Tuning a minibinder against a FAS1-like dehydratase domain

The target is a bacterial FAS1-like dehydratase domain-containing protein.

Target sequence: MTLITDRLRAAIGVWHEQDGPVFPIDSSDIRRWAIATYWPQQPPRLFWDEDYARTTRWGGVIAPDDFNPFAWPIQPPDAGPAQYALPQPGEPGQRVLNGGVEFTFGEPMRPGDLITGRWRIKEATEREGRLGQMLYVRLERELRNQRGEIVRTRIDTLIRY

Starting binder: RKRKIRMNNKEFKKKAKEKLKILAKYLGIPDELVDEFVDDVADTISFDDFMVLIFFLYEIIKE

This is the structural model for those sequences.
Amino acid sequence: MTLITDRLRAAIGVWHEQDGPVFPIDSSDIRRWAIATYWPQQPPRLFWDEDYARTTRWGGVIAPDDFNPFAWPIQPPDAGPAQYALPQPGEPGQRVLNGGVEFTFGEPMRPGDLITGRWRIKEATEREGRLGQMLYVRLERELRNQRGEIVRTRIDTLIRY
Amino acid sequence: RKRKIRMNNKEFKKKAKEKLKILAKYLGIPDELVDEFVDDVADTISFDDFMVLIFFLYEIIKE
Repeated sequence: MTLITDRLRAAIGVWHEQDGPVFPIDSSDIRRWAIATYWPQQPPRLFWDEDYARTTRWGGVIAPDDFNPFAWPIQPPDAGPAQYALPQPGEPGQRVLNGGVEFTFGEPMRPGDLITGRWRIKEATEREGRLGQMLYVRLERELRNQRGEIVRTRIDTLIRY
Repeated sequence: RKRKIRMNNKEFKKKAKEKLKILAKYLGIPDELVDEFVDDVADTISFDDFMVLIFFLYEIIKE
């Protein structure tokens, strides 16, 4: 009947801080990311041209929307957010689908910023579909800068059935 | 005024295939293998994992 286990229910709403040391974003990190992800096109000047970026409403270089400040961790994290949403052996809903992602953007990330993150299972809902009972697990990751401002919130949807 | 971007799994697969074929062409990997790869992994990897993969492939190309 229900795909929501006690394990999953207990995890809903509980924030987990991302572990590990935090390093300032470097303009070189932003530039290299933009070069790679826009290849073979020249990335927008906002991401690498200090003189140009100074003239914009941003007043300087900013990171692109898809920049991941945690792409190169010093050590693998002990647990990722998806691990709590994925089925354990013997749980119902062993089949998994990627239900998409939603980004909400706040302040831009800038060279010198110290970005921290926290994540939670925001909600889990069941819905009957054409193929039977389906479980939608929404994973929320929230990134903040050193001033406590939200730079990005992300919700991934994991579907189990 | 909060800006939002949404991408469902179908949109993710399409974009992943398009971007990876660009990079794969420089590496001599045929489009058919890219399609197969994306179809095999798109339900199990995150958007962040995919973006890191693009970064890695670019690093290989520039060598």

All structures and outcomes here come from comparing computed predictions, not from measurements.

1. What happens if the binder's Asp48, salt-bridged to target Arg154, goes to Gln, and Met51, resting on target Trp33, goes to His? The design ranks worse, and the starting binder remains the baseline. No reliable binding pose emerges. Losing the charge that pairs with Arg154 is a plausible cause, as is putting a polar ring against Trp33.

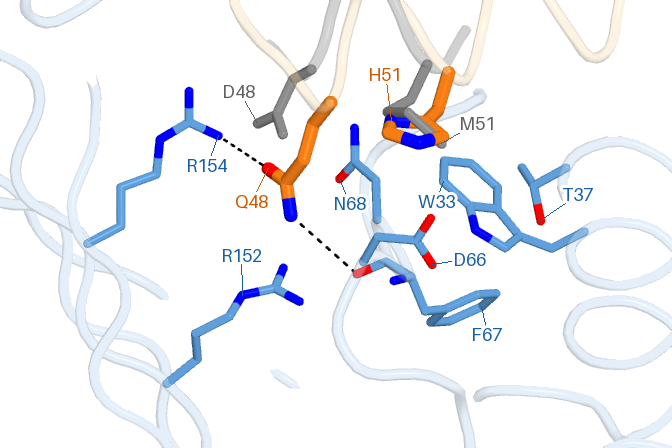
Asp48 to Gln and Met51 to His near target Arg154 and Trp33, with old side chains gray, new ones orange and target residues blue. Dashes in these pictures mark polar contacts in a single prediction; the discussion ignores those that don't recur across predictions.

2. What about Asp48 to Glu, lengthening that same acid, together with Phe12 to Tyr, which grazes target Asn98? The modelled interface improves, and both mutations enter the baseline. Glu48 forms salt bridges with target Arg152 and Arg154 and lies against target Phe103, a contact binder Phe47 gives up. Binder Val52 also gains contact with target Trp33 and Asn68. Tyr12 still only grazes Asn98, so the acid's longer reach is the likelier explanation, though it is not tested alone.

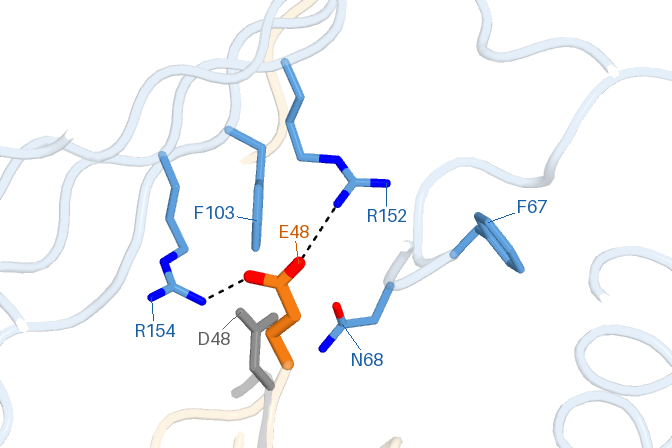
Asp48 to Glu, with target Phe103, Arg152 and Arg154.

3. Binder Asn8 lightly touches target Gly100, while Tyr58 sits against target Ile35, Ala36 and Trp39. How do Asn8 to Glu and Tyr58 to Met fare? Predicted affinity falls sharply, and the binder cannot be placed with confidence. A flexible methionine may cover this nonpolar patch less well than a broad ring, although the new charge could also matter.

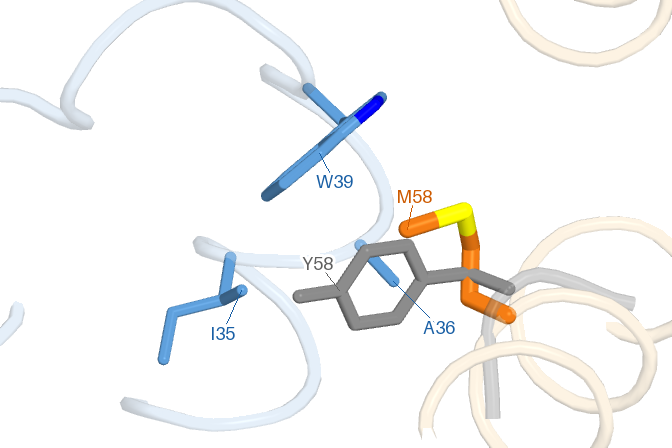
Tyr58 to Met, with target Ile35, Ala36 and Trp39.

4. In the binder's strand, Ile5 pairs backbones with target Phe103 and leans on Phe105, while Arg6 skims target Val101 and Glu102. Binder Leu23 touches target Trp39, and Asp43 hydrogen-bonds to the backbone of target Asn98. What follows from Ile5 to Phe, Arg6 to Lys, Leu23 to Phe and Asp43 to Asn? The design ranks far worse, with no dependable pose. The larger rings may crowd their sites, but no single mutation can be blamed.

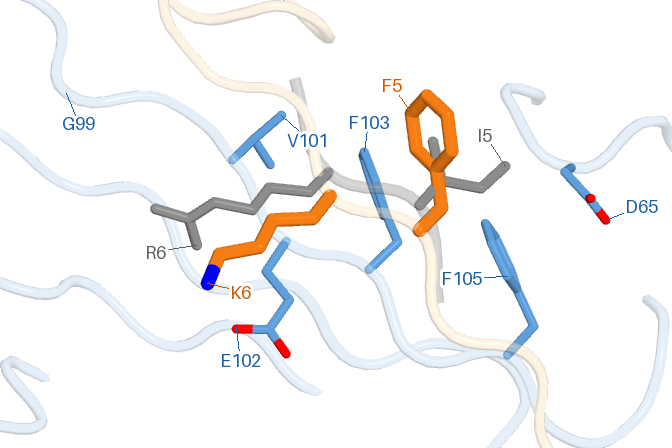
Ile5 to Phe and Arg6 to Lys, with target Glu102, Phe103 and Phe105.

5. Phe56, on the binder's third helix, rests against target Trp72. What does adding a hydroxyl, Phe56 to Tyr, do? Predicted affinity rises, making this the new baseline. Tyr56 hydrogen-bonds to the backbone of target Ala71. This lone mutation earns the credit, probably because it keeps an aromatic ring while reaching a polar group that phenylalanine cannot bond to.

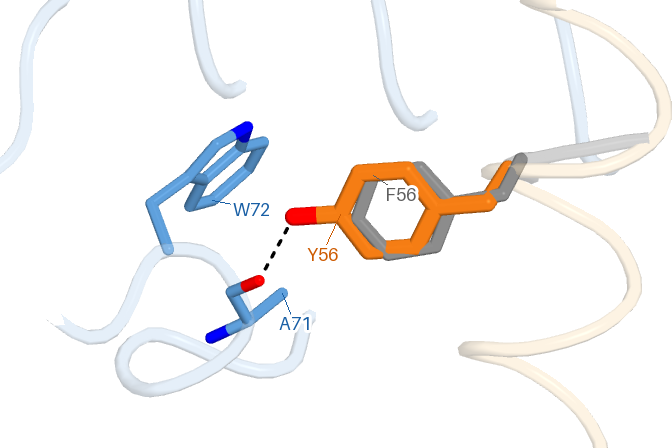
Phe56 to Tyr, with target Ala71 and Trp72.

6. Lys4, in the binder's strand, lies against target Thr104. What is the effect of Lys4 to Gly? The modelled interface deteriorates badly, leaving the pose uncertain. Glycine removes the side chain and makes the backbone more flexible, which probably unsettles the strand that pairs with the target.

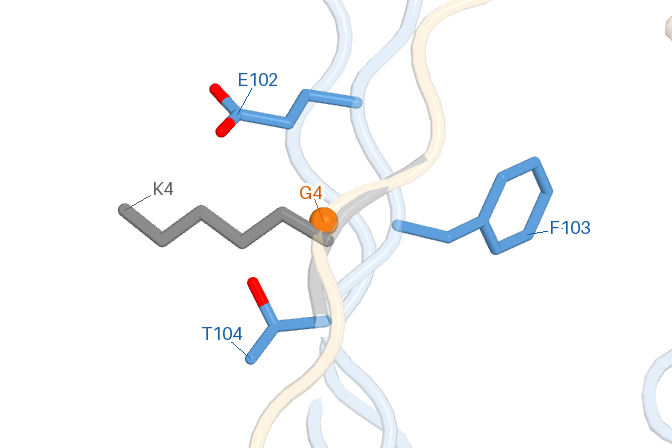
Lys4 to Gly, with target Glu102, Phe103 and Thr104.

7. Binder Arg6 now forms a salt bridge with target Glu102, Leu23 brushes target Trp39, Asp43 bonds to target Asn98, and Tyr58 covers the patch around target Ala36. How does the design respond to Arg6 to Lys, Leu23 to Glu, Asp43 to Pro and Tyr58 to Ile? It ranks far worse, and its contacts cannot be read reliably. A charge in a nonpolar setting, a constrained loop and a lost ring could each contribute.

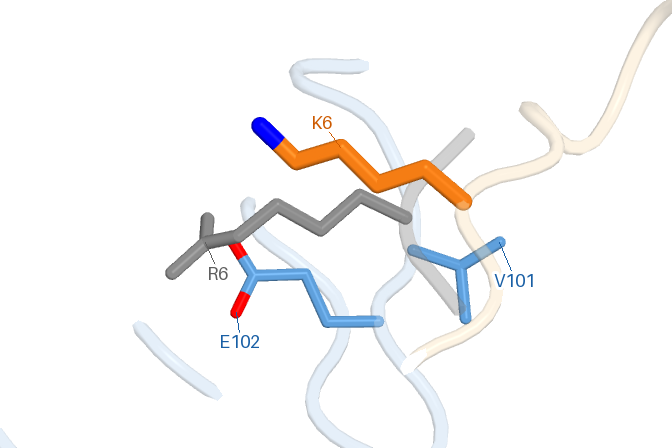
Arg6 to Lys, with target Val101 and Glu102.

8. What if Lys4 to Gly, beside target Thr104, is paired with Ile5 to Leu, beside target Phe103 and Phe105? Predicted affinity falls steeply, with no convincing pose. The glycine alone produces a large loss in round 6, so this says little about leucine.

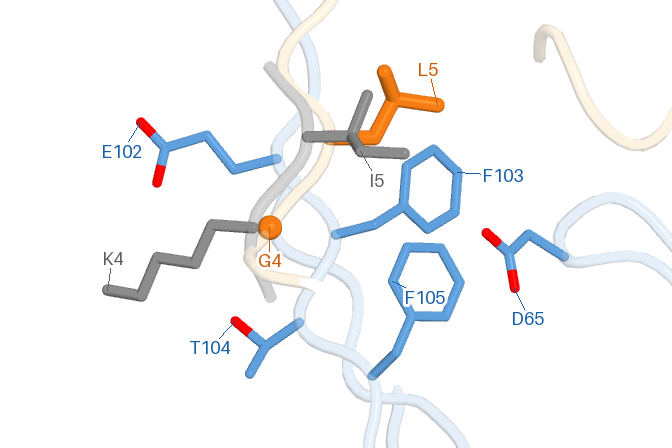
Ile5 to Leu and Lys4 to Gly, with target Phe103, Thr104 and Phe105.

9. Binder Arg3 pairs backbones with target Phe105 and forms a salt bridge with target Asp65, as binder Glu59 does with target Arg32. Tyr12 and Asp43 sit by target Asn98. What comes of Arg3 to Lys, Tyr12 to Asp, Asp43 to Tyr and Glu59 to Ser? The modelled interface deteriorates severely, and the binder's placement is unclear. Serine cannot keep the salt bridge to Arg32, which is one of several possible causes.

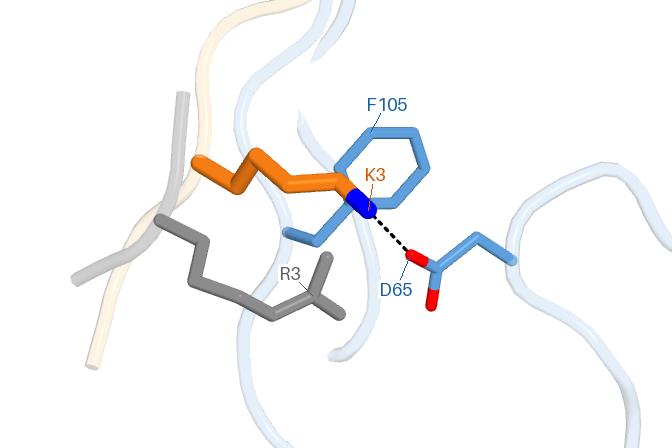
Arg3 to Lys, with target Asp65 and Phe105.

10. Binder Lys19 and Tyr56 bond to the target backbone at Thr37 and Ala71, while Arg3 and Glu48 pair with target Asp65 and Arg154. Where do Arg3 to Lys, Lys19 to Arg, Glu48 to Arg and Tyr56 to Asp lead? To a far worse ranking, without a trustworthy pose. Arg48 would bring positive charge toward the target's arginines, so repulsion is a reasonable suspect, alongside the loss of the Tyr56 ring.

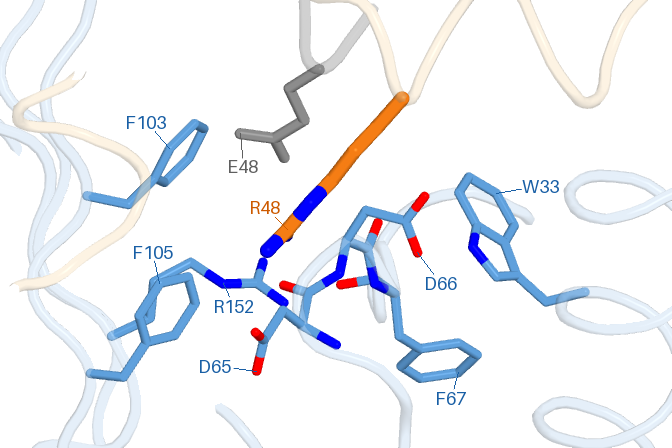
Glu48 to Arg, laid onto the baseline's pose, with target Phe103 and Arg152.

11. Binder Asn9 and Asp43 both contact target Asn98, Glu48 meets target Arg154, and Tyr56 reaches target Ala71. What do Asn9 to Leu, Asp43 to Asn, Glu48 to Asp and Tyr56 to Phe do together? Predicted affinity falls a long way, and no clear pose remains. The set reverses two retained mutations while altering the contacts at Asn98, so several losses may add up.

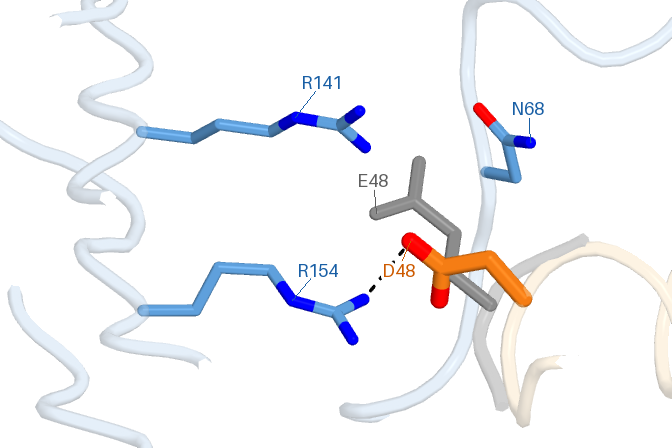
Glu48 to Asp, with target Asn68, Arg141 and Arg154.

12. How about just Glu48 to Ala and Tyr56 to Phe, at the salt bridge to target Arg154 and the hydrogen bond to target Ala71? This design ranks worse. Ala48 only skims target Phe103 and Arg154, and Phe56 returns to target Trp72. Binder Lys62 also comes close to the like-charged target Arg32. The two missing polar interactions probably explain much of the decline.

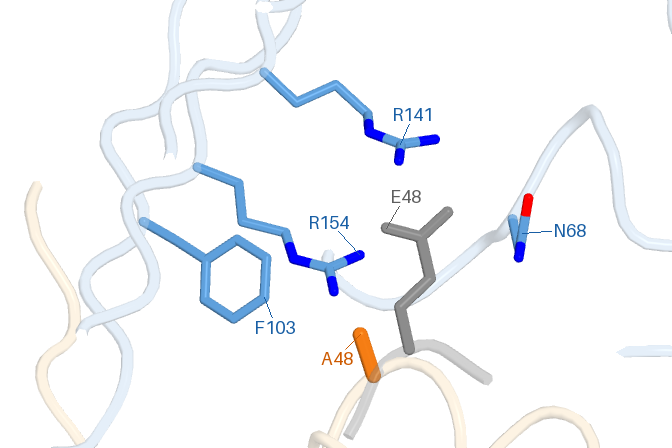
Glu48 to Ala, with target Phe103 and Arg154.

13. Binder Ile54 hardly reaches target Ala36, whereas Phe55 nestles among target Arg32, Trp33, Ala36 and Trp72. What happens with Ile54 to Val and Phe55 to Pro? The modelled interface deteriorates greatly, with no credible placement. Proline is the likelier cause, since it both removes a well-surrounded ring and interrupts the hydrogen bonding of a helix.

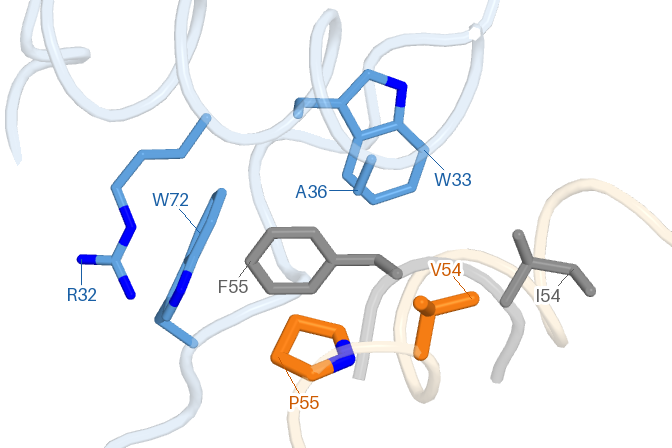
Phe55 to Pro and Ile54 to Val, laid onto the baseline's pose, with target Arg32, Trp33, Ala36 and Trp72.

14. Binder Arg3, Leu23, Asp43 and Glu48 face target Asp65, Trp39, Asn98 and Arg154, respectively. What results from Arg3 to Glu, Leu23 to Ile, Asp43 to Arg and Glu48 to Asp? The variant ranks far worse, and its pose is unresolved. Glu3 would set one acid against another at Asp65, though the charge reversal at position 43 and the shorter acid at 48 may also hurt.

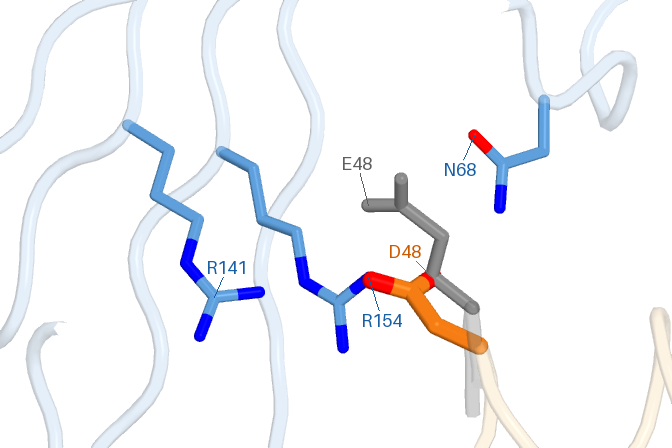
Glu48 to Asp, near target Arg154, Arg141 and Asn68.

15. Binder Asp43 both lies against target Asn98 and hydrogen-bonds to its backbone. What does Asp43 to Asn do by itself? Predicted affinity falls, so Asp43 stays. Asn43 keeps the hydrogen bond but loses the packing. As the two side chains are nearly the same size, the charge may help position this loop or strengthen the bond.

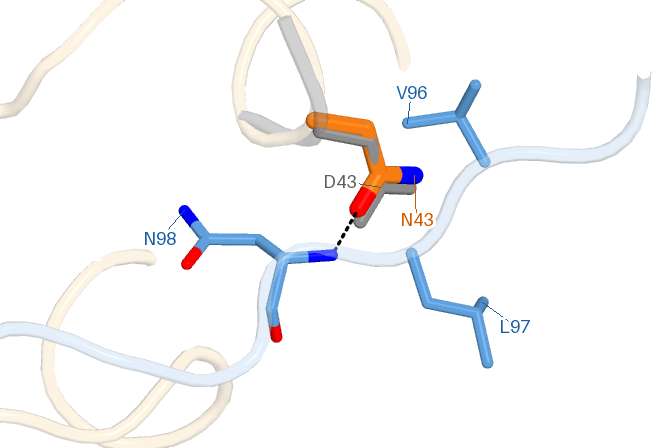
Asp43 to Asn, with target Val96, Leu97 and Asn98.

16. Binder Arg6 pairs with target Glu102, Ser46 hydrogen-bonds to target Arg154, Val52 touches target Trp33 and Asn68, and Lys62 has no lasting partner. How do Arg6 to Lys, Ser46 to Thr, Val52 to Thr and Lys62 to Phe fare? The modelled interface improves greatly, and all four join the baseline. Thr52 hydrogen-bonds to Asn68, and Phe62 settles on target Trp39. Lys6 still touches Glu102, but the salt bridge passes to binder Lys4. Thr46 loses the bond to Arg154, binder Met51 leaves Trp33, and binder Phe55 and Tyr56 gain packing against target Ala71. The new hydrogen bond and aromatic contact plausibly drive the gain, though neither is isolated.

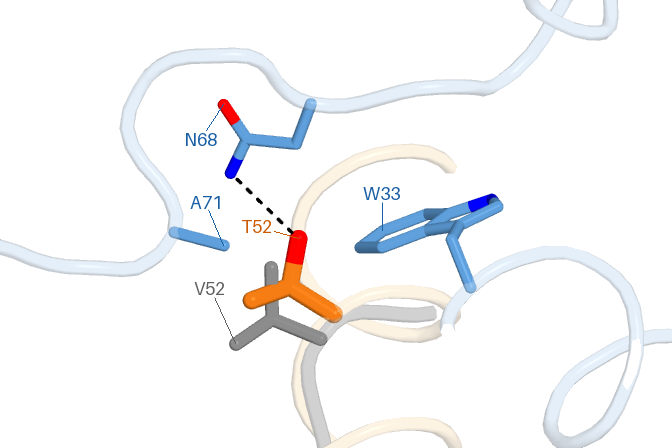
Val52 to Thr, with target Trp33, Asn68 and Ala71.

17. Binder Ala42 hydrogen-bonds through its backbone to target Asn98. What does Ala42 to His change? The design ranks worse, and Ala42 is kept. The bond survives, and binder Tyr12 and Ile45 gain contacts with Asn98, while Phe55 loses touch with target Ala71. These mixed shifts do not clearly explain the result.

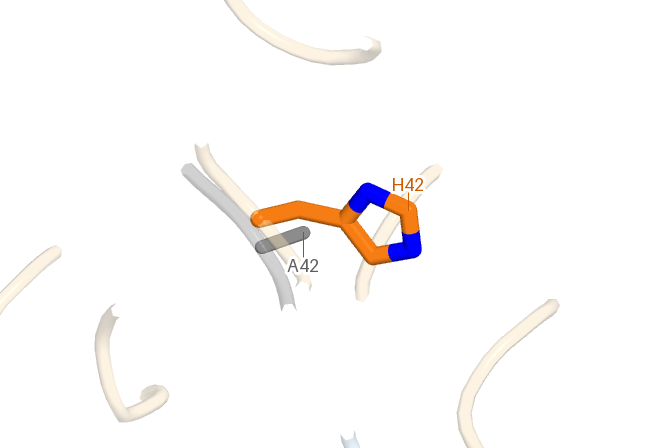
Ala42 to His, with no target residue near enough to draw.

The best design comes from round 16 and ranks far better than the start, with a confidently predicted interface. It carries Arg6 to Lys, Phe12 to Tyr, Ser46 to Thr, Asp48 to Glu, Val52 to Thr, Phe56 to Tyr and Lys62 to Phe.

Final binder: RKRKIKMNNKEYKKKAKEKLKILAKYLGIPDELVDEFVDDVADTITFEDFMTLIFYLYEIIFE

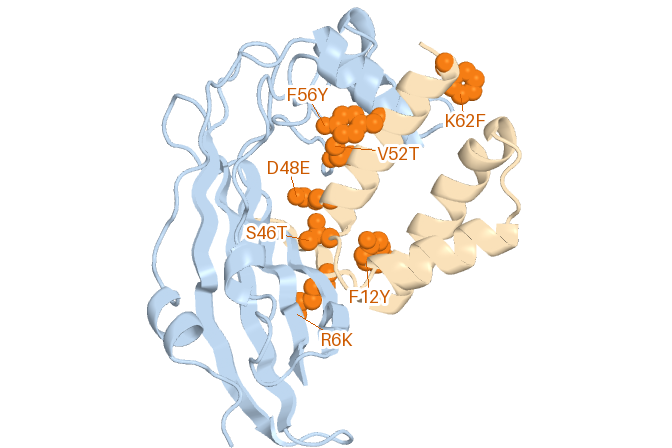
The final complex, with the target pale blue, the binder pale orange and the side chains that differ from the start as orange spheres.

The predictions favor a binder whose residues 3 to 7 form a strand along target Val101 to Phe105. Binder Arg3 and Lys4 supply positive charges for target Asp65 and Glu102, and Ile5 supplies nonpolar packing. At loop position 43, beside target Asn98, Asp is preferred to Asn.

On the binder's third helix, they favor a long acid at 48 for target Arg152 and Arg154, a small hydroxyl side chain at 52 for target Asn68, and tyrosine at 56 for the backbone of target Ala71. Aromatic rings at 55, 58 and 62 cover the surface around target Trp33, Ala36 and Trp39, while Glu59 pairs with target Arg32.

The predictions disfavor glycine in the strand, proline in the third helix, histidine at 42, reversed charges at the salt bridges and removal of the interface rings. Only the preferences at binder positions 4, 42, 43 and 56 rest on single mutations; the others are inferred from combined mutations and modelled contacts.